# Designing an antibody against NEQ431

The target is the UPF0215 protein NEQ431 from Nanoarchaeum equitans. Its binding site combines acidic and hydrophobic strand residues with loops and helices rich in basic and aromatic side chains.

Target sequence: MKKFARFIGIDDGYFVRNVHKKTKLIGAITKHTILDGVLSREITIDGDDVSEKIIDMIKNSNHYYQIRGIILYGITFAGFNIADVELIYKNLGLPIIIVMERPPKDIFYKAIEKYKPNGIELIKKAGPIYKTKTPFGYTYYQVYGIDKDTASNIINNLAIVSKIPEPARVAHMIARGVTKGDSSKPRAGGDSNPGPAG

Starting antibody Fv: VH: QVQLQESGPGLVKPSETLSLTCTVSGGSISDYYVHWVRQAPGKGLEWLGYIYYSGSTDYNTPFTSRLTISVDTSKNQFSLKLSSVTAADTAVYYCARDEETSESGSGSIFEGYFDYWGQGTLVTVSS VL: EIVLTQSPDFQSVTPKEKVTITCRASQSIGSSIHWYQQKPDQSPKLLIKYASESFSGIPSRFSGSGSGTDFTLTINSLEAEDAATYYCQQSNSWPYTFGQGTKLEIK

Folding the sequences together gives this model.
Amino acid sequence: MKKFARFIGIDDGYFVRNVHKKTKLIGAITKHTILDGVLSREITIDGDDVSEKIIDMIKNSNHYYQIRGIILYGITFAGFNIADVELIYKNLGLPIIIVMERPPKDIFYKAIEKYKPNGIELIKKAGPIYKTKTPFGYTYYQVYGIDKDTASNIINNLAIVSKIPEPARVAHMIARGVTKGDSSKPRAGGDSNPGPAG
Amino acid sequence: QVQLQESGPGLVKPSETLSLTCTVSGGSISDYYVHWVRQAPGKGLEWLGYIYYSGSTDYNTPFTSRLTISVDTSKNQFSLKLSSVTAADTAVYYCARDEETSESGSGSIFEGYFDYWGQGTLVTVSS
Amino acid sequence: EIVLTQSPDFQSVTPKEKVTITCRASQSIGSSIHWYQQKPDQSPKLLIKYASESFSGIPSRFSGSGSGTDFTLTINSLEAEDAATYYCQQSNSWPYTFGQGTKLEIK
Repeated sequence: MKKFARFIGIDDGYFVRNVHKKTKLIGAITKHTILDGVLSREITIDGDDVSEKIIDMIKNSNHYYQIRGIILYGITFAGFNIADVELIYKNLGLPIIIVMERPPKDIFYKAIEKYKPNGIELIKKAGPIYKTKTPFGYTYYQVYGIDKDTASNIINNLAIVSKIPEPARVAHMIARGVTKGDSSKPRAGGDSNPGPAG
Repeated sequence: QVQLQESGPGLVKPSETLSLTCTVSGGSISDYYVHWVRQAPGKGLEWLGYIYYSGSTDYNTPFTSRLTISVDTSKNQFSLKLSSVTAADTAVYYCARDEETSESGSGSIFEGYFDYWGQGTLVTVSS
Repeated sequence: EIVLTQSPDFQSVTPKEKVTITCRASQSIGSSIHWYQQKPDQSPKLLIKYASESFSGIPSRFSGSGSGTDFTLTINSLEAEDAATYYCQQSNSWPYTFGQGTKLEIK
């Protein structure tokens, strides 16, 4: 992988369902692992607009022609706003890697069936889930427009402080920071792993 | 710190309705699910169902015709009603918290483990 | 419905020994297994989440491992206070289910 390749990591911000109508969508552009730009949009909680917002955010950025790939932090955003990887790829011509800490549980698919049934086909478009070993544990991922071995190399080159690649990790921190005021995860019963901002 | 406490009658007659309340204190109920779990004397744990603070529920299959779980957000209280009880429903009844996950990249919207439990309340079904 | 089968059902153990409890799922559940300790007349207490992640405040002698269908709870140096019943619980599928329990007693 080129030392100076740019990737955009994408994640959504904090929200409380039934209180908030919208939350932030953050794109973090890195030159390798160094933050090079931040993009933002708003998306609808449990809505259908995340794919168009991703396309608009990237296509209208000063970085579009330098970005080599998109790293999504999960396929769902703001609850049940589900990314259409086929639509995104078709409009941007950029490979997509979806990263996760854990493989989805059966109850995740049951929740989609119950609460967002038209999202099932979007889930299927993302294809099978692979895993790759990093120094920080196993990262789970799906690919669109790129082969799984190339994606594994990208993940390992960009995962420098956690098993989540820097573009997605930084997007997560920014998204929580701007929506919740602090990027740190709240402690639950004395949990010993505070976030980077804490 | 979040605390859960079960309350209700300890003795219920056969064929009547068992009714329990779970009171939540020390936190907001907006970010988690309350589950009901029971344990017959000398037996293991049995999941009954859950409720989200918005009123959405799901029940374990054997109980779908007899179980009602509800919420009163103004009182920070969840309730369980089990109709047509028999001696087989004699158990310690627990309420337990399962919070909605805030982690990105998770394959689930639930954490899936119970970090807070009430102390439990014994309900005996006897004539 | 996912059945969790624990082994052994009961074990009498000497302090400072290593104790291993297994939990087998009737189908793959990834790492969505959690372990609880329950002492007499008390509520269950969470020990391990997601197969191997220690819950906050849990002594380091407790550890968990496994993925898929086979999971293990290990107590590396048993203490007298560890006499209790231990349960595994899965959260991969509805309904949530528990293993039948493993009772540990001190000799």

Binder residues are marked HC (heavy chain) or LC (light chain), unmarked residues belong to the target, and numbering is sequential along each chain. All structures and binding outcomes here are computed predictions, not measurements. Each mutant is built on and compared with the template, the best design so far.

## The HC CDR3 loop

Q: Do HC E103Q and HC S104Y leave predicted binding unchanged?

A: No, predicted binding falls sharply, and the template stays. In the template, HC Glu103 forms salt bridges with Arg102 and Lys185, despite lying near the like-charged Glu101. HC Ser104 hydrogen-bonds to Asp11 and His172 and rests against Tyr73. The mutant cannot be placed reliably on the target, so its contacts cannot show which mutation is responsible.

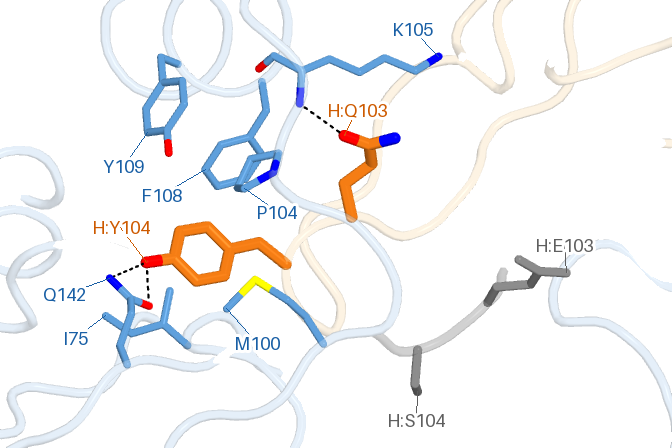
HC E103Q and HC S104Y near Met100, Pro104 and Phe108, with the old binder overlaid on the new pose, old side chains gray, new ones orange and target residues blue. In every panel, a dashed line is a polar contact in that particular model; the text goes by what most predictions agree on, which may be fewer bonds.

Q: True or false: with HC T101V and HC S102K, the binder is no longer predicted to bind as well as the template.

A: True, it is predicted to bind less well, and neither mutation is kept. HC Val101 grazes Lys185, where threonine had no lasting contact. HC Lys102 replaces serine's faint contacts with salt bridges to Asp11 and Asp12. However, the pose shifts, parting HC Ser108 from Lys105 and HC Ile109 from Phe80, which may outweigh the new charge pairs.

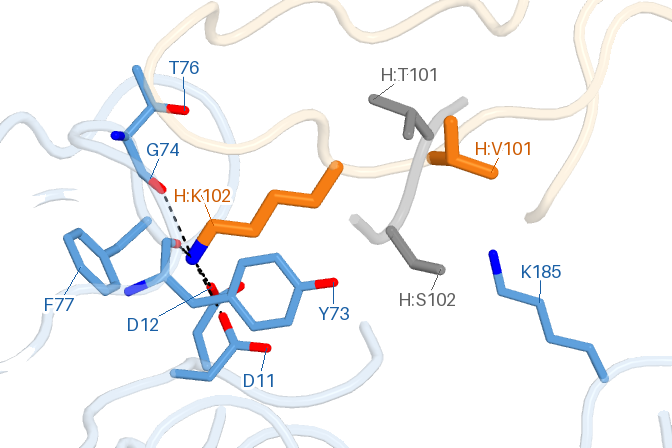
HC T101V and HC S102K with Asp11, Asp12, Tyr73 and Lys185, the old binder overlaid on the new pose.

Q: Tell me whether HC S108W makes predicted binding better or worse than the template's.

A: Neither; predicted binding looks about equal, so the template stays. Serine lies against Lys105, whereas the larger tryptophan lies against Gly79 and Phe80, apparently an even trade.

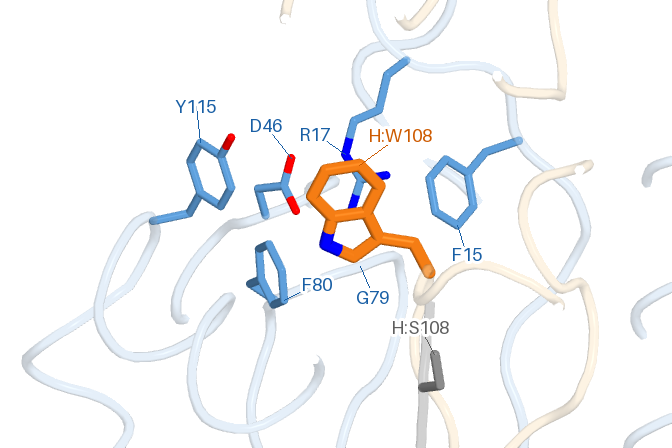
HC S108W with Arg17, Gly79, Phe80 and Tyr115, the old binder overlaid on the new pose.

## HC CDR3 and its neighboring loops

Q: Do HC S54T, HC S108W and LC S32Y leave predicted binding unchanged?

A: No, predicted binding goes up, and this mutant becomes the template. LC Ser32 only brushed Lys105, but tyrosine packs against Arg102 and Lys105 and hydrogen-bonds to the Pro103 backbone. In a shifted pose, HC Trp108 meets Arg17, and HC Thr54 comes just within reach of Arg17 and Asn18.

Aromatic rings pack well along long basic side chains, which may offset losses such as the salt bridge from HC Glu100 to Arg17. No single mutation can be credited, though HC S108W alone was not enough.

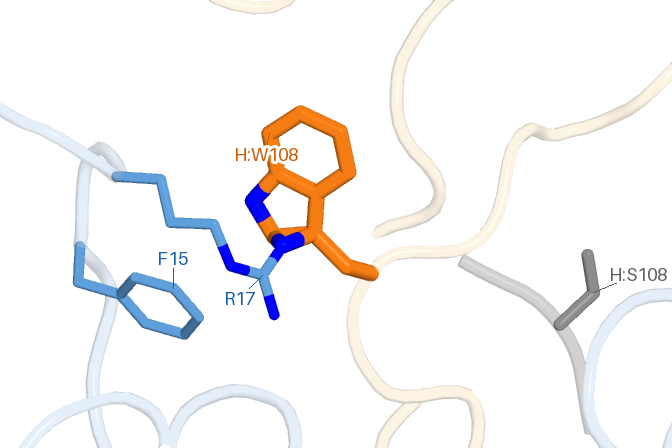
HC S108W with Phe15 and Arg17, the old binder overlaid on the new pose.

Q: True or false: with HC S104Y, predicted binding falls short of the template's.

A: False; it is predicted to bind better now, and the mutation is carried forward. Serine contacted Asp11 and Tyr73. As the pose shifts, tyrosine instead packs against Met100 and Pro104, hydrogen-bonds to the Arg102 backbone, and bonds through its own backbone to Thr76. A ring with a polar tip plausibly suits this hydrophobic patch edged by backbone groups. The same mutation fared badly alongside HC E103Q in the starting design, so its value seems to depend on context.

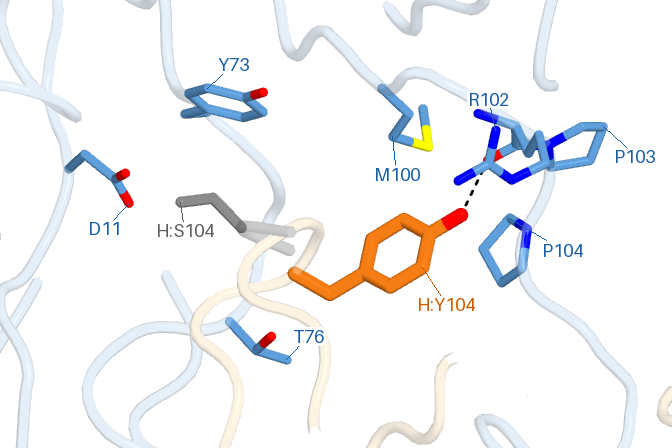
HC S104Y with Asp11, Tyr73, Thr76, Met100, Arg102 and Pro104.

Q: Tell me whether HC S102K leaves predicted binding better or worse.

A: Neither; modelled binding is about the same, and the template stays. Serine skims His172 and Arg176, while lysine pairs with Asp11 and Asp12. The pose moves, breaking salt bridges from HC Asp31 to Lys180 and HC Glu99 to Lys185, so gains and losses may cancel.

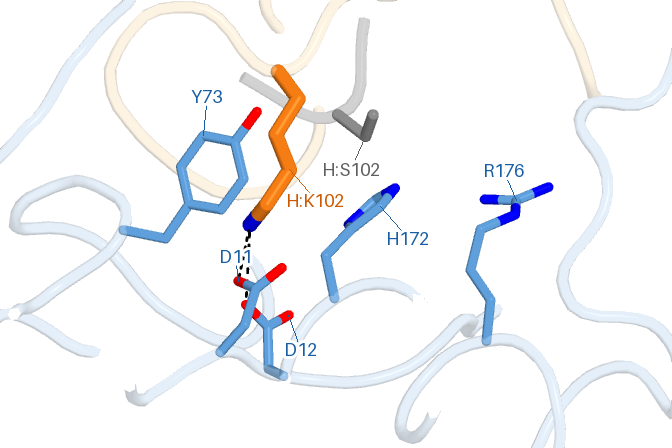
HC S102K with Asp11, Asp12, His172 and Arg176.

## HC CDR2 and the charged residues of HC CDR3

Q: Do HC T54S and HC S56D leave predicted binding unchanged?

A: No, predicted binding goes down, and both are dropped. HC Ser54, like threonine, only grazes the loop around Arg17, and HC Asp56 loses serine's slight contact with Tyr115. These small changes explain little. The cost may lie in the shifted pose, which pulls HC Tyr53 off Val16 and Arg17 and separates HC Glu99 from Lys185.

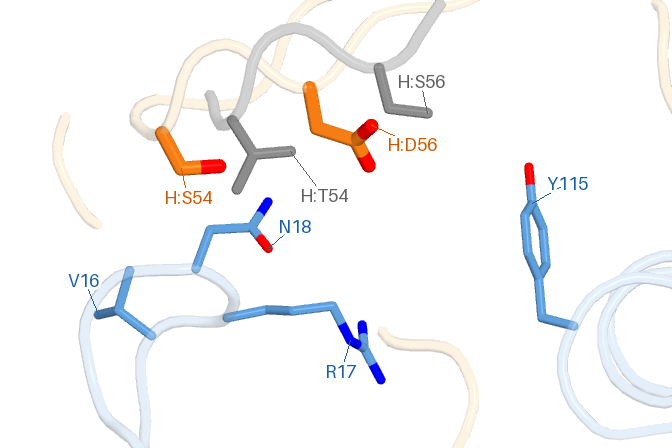
HC T54S and HC S56D with Val16, Arg17, Asn18 and Tyr115.

Q: True or false: with HC Y53W and HC S56D, the binder is no longer expected to match the template.

A: True, it is expected to bind less well, so the template stays. HC Trp53 still rests on Val16 but lacks tyrosine's hydroxyl, and the hydrogen bond to the Arg17 backbone disappears. HC Asp56 brushes Asn18 instead of Tyr115. The lost bond or a carboxylate without a firm partner could contribute, but the pose also changes.

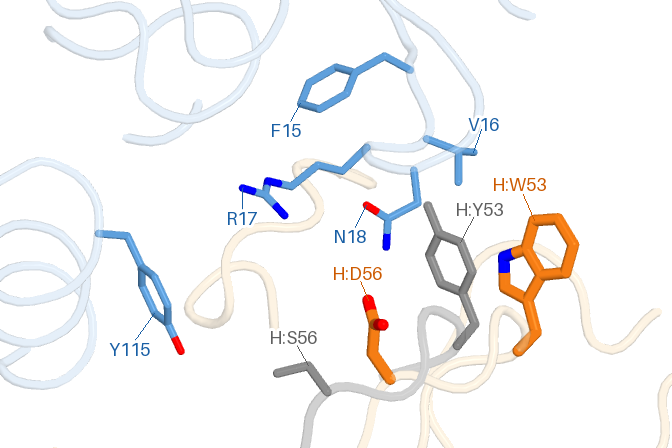
HC Y53W and HC S56D with Val16, Arg17, Asn18 and Tyr115.

Q: Tell me whether HC T54S, HC S102K and HC E103Q make predicted binding better or worse.

A: Worse, by prediction, and none is kept. HC Ser54 remains marginal, and HC Lys102 gains a salt bridge to Asp11. HC Gln103 gives up glutamate's salt bridge with Arg102 for contacts with Pro104, Phe108 and the Lys105 backbone. Since HC S102K alone was neutral, the other mutations are suspects. Removing an acid beside basic target residues is a plausible cause, but it is not isolated here.

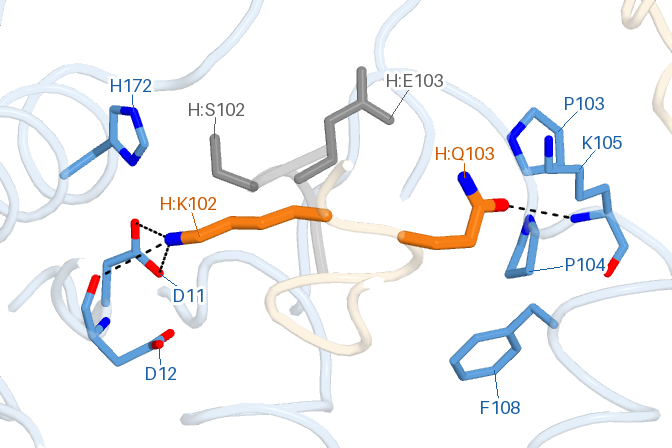
HC E103Q and HC S102K with Asp11, Pro104, Lys105 and Phe108, the old binder overlaid on the new pose.

Q: Do HC S56D, HC D58E and HC S102K leave predicted binding unchanged?

A: No, predicted binding rises slightly, making this the new template. HC Asp56 packs against and hydrogen-bonds to Tyr115, which serine hardly reached. HC Glu58, longer than the unengaged aspartate, forms a salt bridge with Lys114. HC Lys102 pairs with Asp11 and Asp12 and lies against Tyr73.

In the shifted pose, HC Glu103 also leaves Glu101 and pairs with Lys105. Better charge matching overall may explain the small gain, which belongs to the combination.

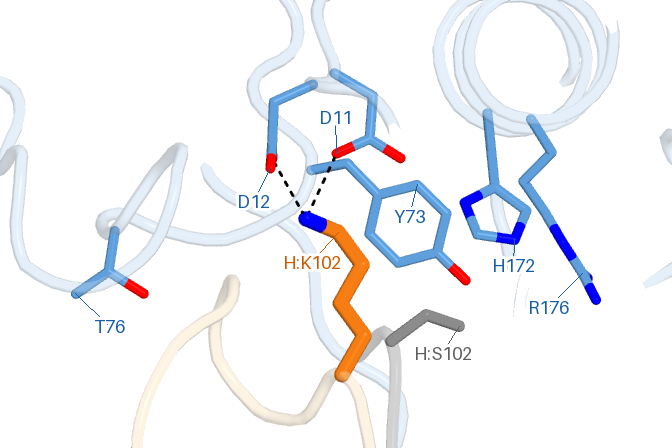
HC S102K with Asp11, Asp12, Tyr73 and Thr76.

## The acidic patch and the interface rim

Q: True or false: with HC S30T, HC K102R and LC Y96F, predicted binding no longer matches the template's.

A: False; it is predicted to bind about as well, and the template stays. HC Thr30 preserves serine's contact with Val16. HC Arg102 keeps Asp11 and Tyr73, loses the Asp12 salt bridge and gains a hydrogen bond to His172. LC Phe96 touches Ile107 more lightly than tyrosine does. These conservative changes seem to balance.

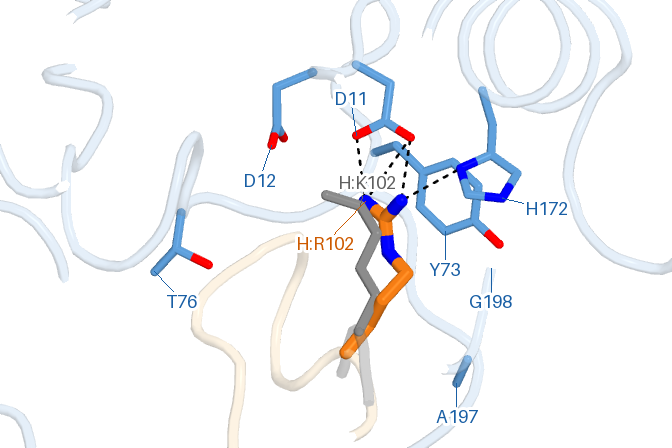
HC K102R with Asp11, Asp12, Tyr73 and His172.

Q: Tell me whether HC S30T, HC Y116S and LC Y96F leave predicted binding better or worse.

A: Neither; computed binding looks about equal, and none is carried forward. HC Thr30 keeps Val16 and adds a hydrogen bond to Tyr14, but HC Asp31 loses its own bond to that residue. HC Ser116 grazes Gly189, where tyrosine had no stable contact. LC Phe96 still packs against Ile107, suggesting that the missing hydroxyl is dispensable.

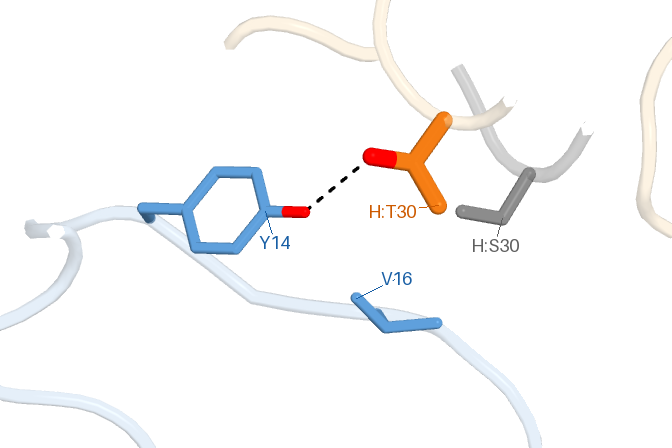
HC S30T with Tyr14 and Val16.

Q: Does HC D115S leave predicted binding unchanged?

A: Yes, predicted binding is essentially unchanged, and the template stays. The aspartate has no consistent target partner, and serine merely brushes Ala188. Some contacts rearrange elsewhere, but this position appears peripheral.

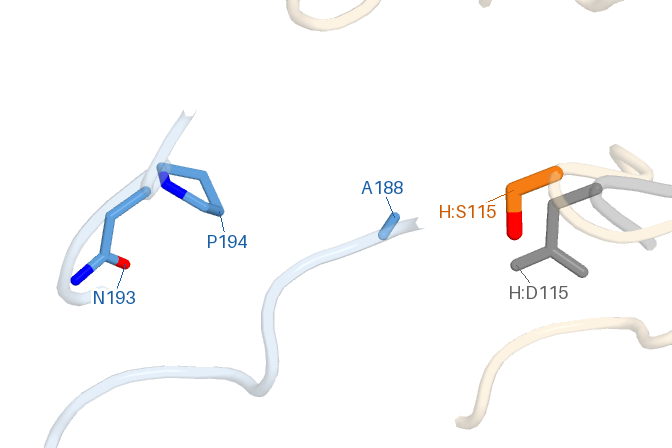
HC D115S with Ala188, Asn193 and Pro194.

Q: True or false: with HC Y53W, HC T54S and HC E58D, the binder is predicted to bind less well than the template.

A: False; predicted binding is about as good, and the template is retained. HC Trp53 meets Asn18 instead of Val16 and Arg17, HC Ser54 loses Arg17, and HC Asp58 loses Lys114. As the pose shifts, HC Lys102 also leaves Asp11 and Asp12. Neighbors may compensate, since HC Tyr52 takes up Arg17 and HC Asp56 pairs with Lys114.

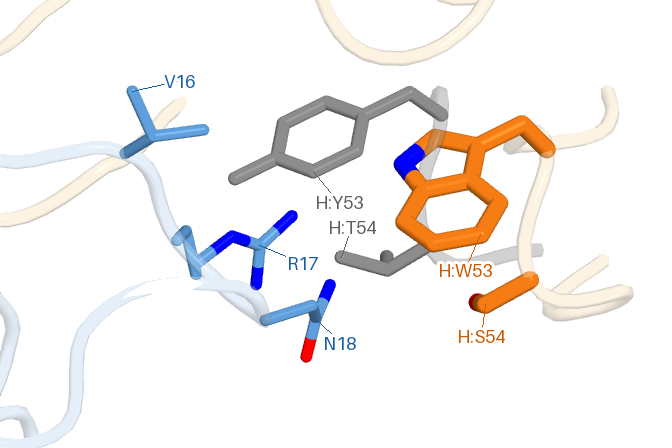
HC Y53W and HC T54S with Val16, Arg17 and Asn18.

## The whole interface

The best design carries HC S54T, S56D, D58E, S102K, S104Y and S108W, together with LC S32Y. It is predicted to bind far better than the starting antibody, and its interface is modelled with confidence.

Final sequence: VH: QVQLQESGPGLVKPSETLSLTCTVSGGSISDYYVHWVRQAPGKGLEWLGYIYYTGDTEYNTPFTSRLTISVDTSKNQFSLKLSSVTAADTAVYYCARDEETKEYGSGWIFEGYFDYWGQGTLVTVSS VL: EIVLTQSPDFQSVTPKEKVTITCRASQSIGSYIHWYQQKPDQSPKLLIKYASESFSGIPSRFSGSGSGTDFTLTINSLEAEDAATYYCQQSNSWPYTFGQGTKLEIK

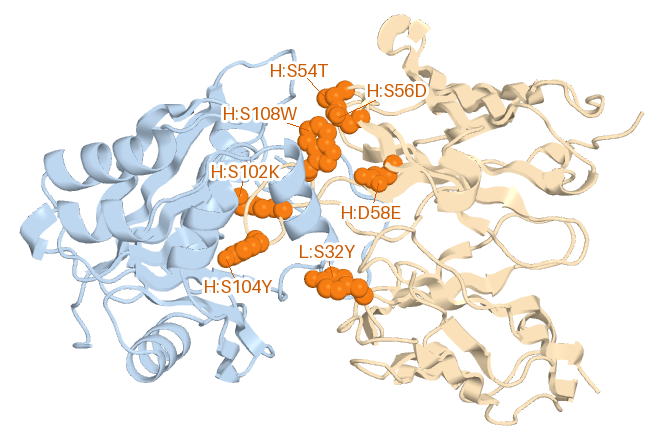
The final complex, with the target pale blue, the binder pale orange and side chains that differ from the start as orange spheres.

The predictions favor aromatic packing supported by hydrogen bonds. The clearest case is HC Tyr104, which improves predicted binding as a single mutation and ends up among Ile75, Met100, Pro104 and Phe108. HC Trp108, against Arg17, Phe80 and Tyr115, and LC Tyr32, against Arg102 and Lys105, are favored as a group with HC Thr54. Rings at HC Phe110, LC Trp94 and LC Tyr96 cover Ile107.

They more modestly favor matched polar partners: lysine or arginine at HC 102 facing Asp11, glutamate at HC 103 near Arg102 or Lys105, and acids at HC 56 and HC 58 near Tyr115 and Lys114. HC 30, HC 115 and HC 116 tolerate the substitutions tried.

The predictions caution against neutralizing HC Glu103, although that mutation appears only in combinations, and against loosening HC Tyr53 from the Arg17 loop without replacement contacts. Above all, they do not reward a new salt bridge by itself when the accompanying shift in pose breaks others.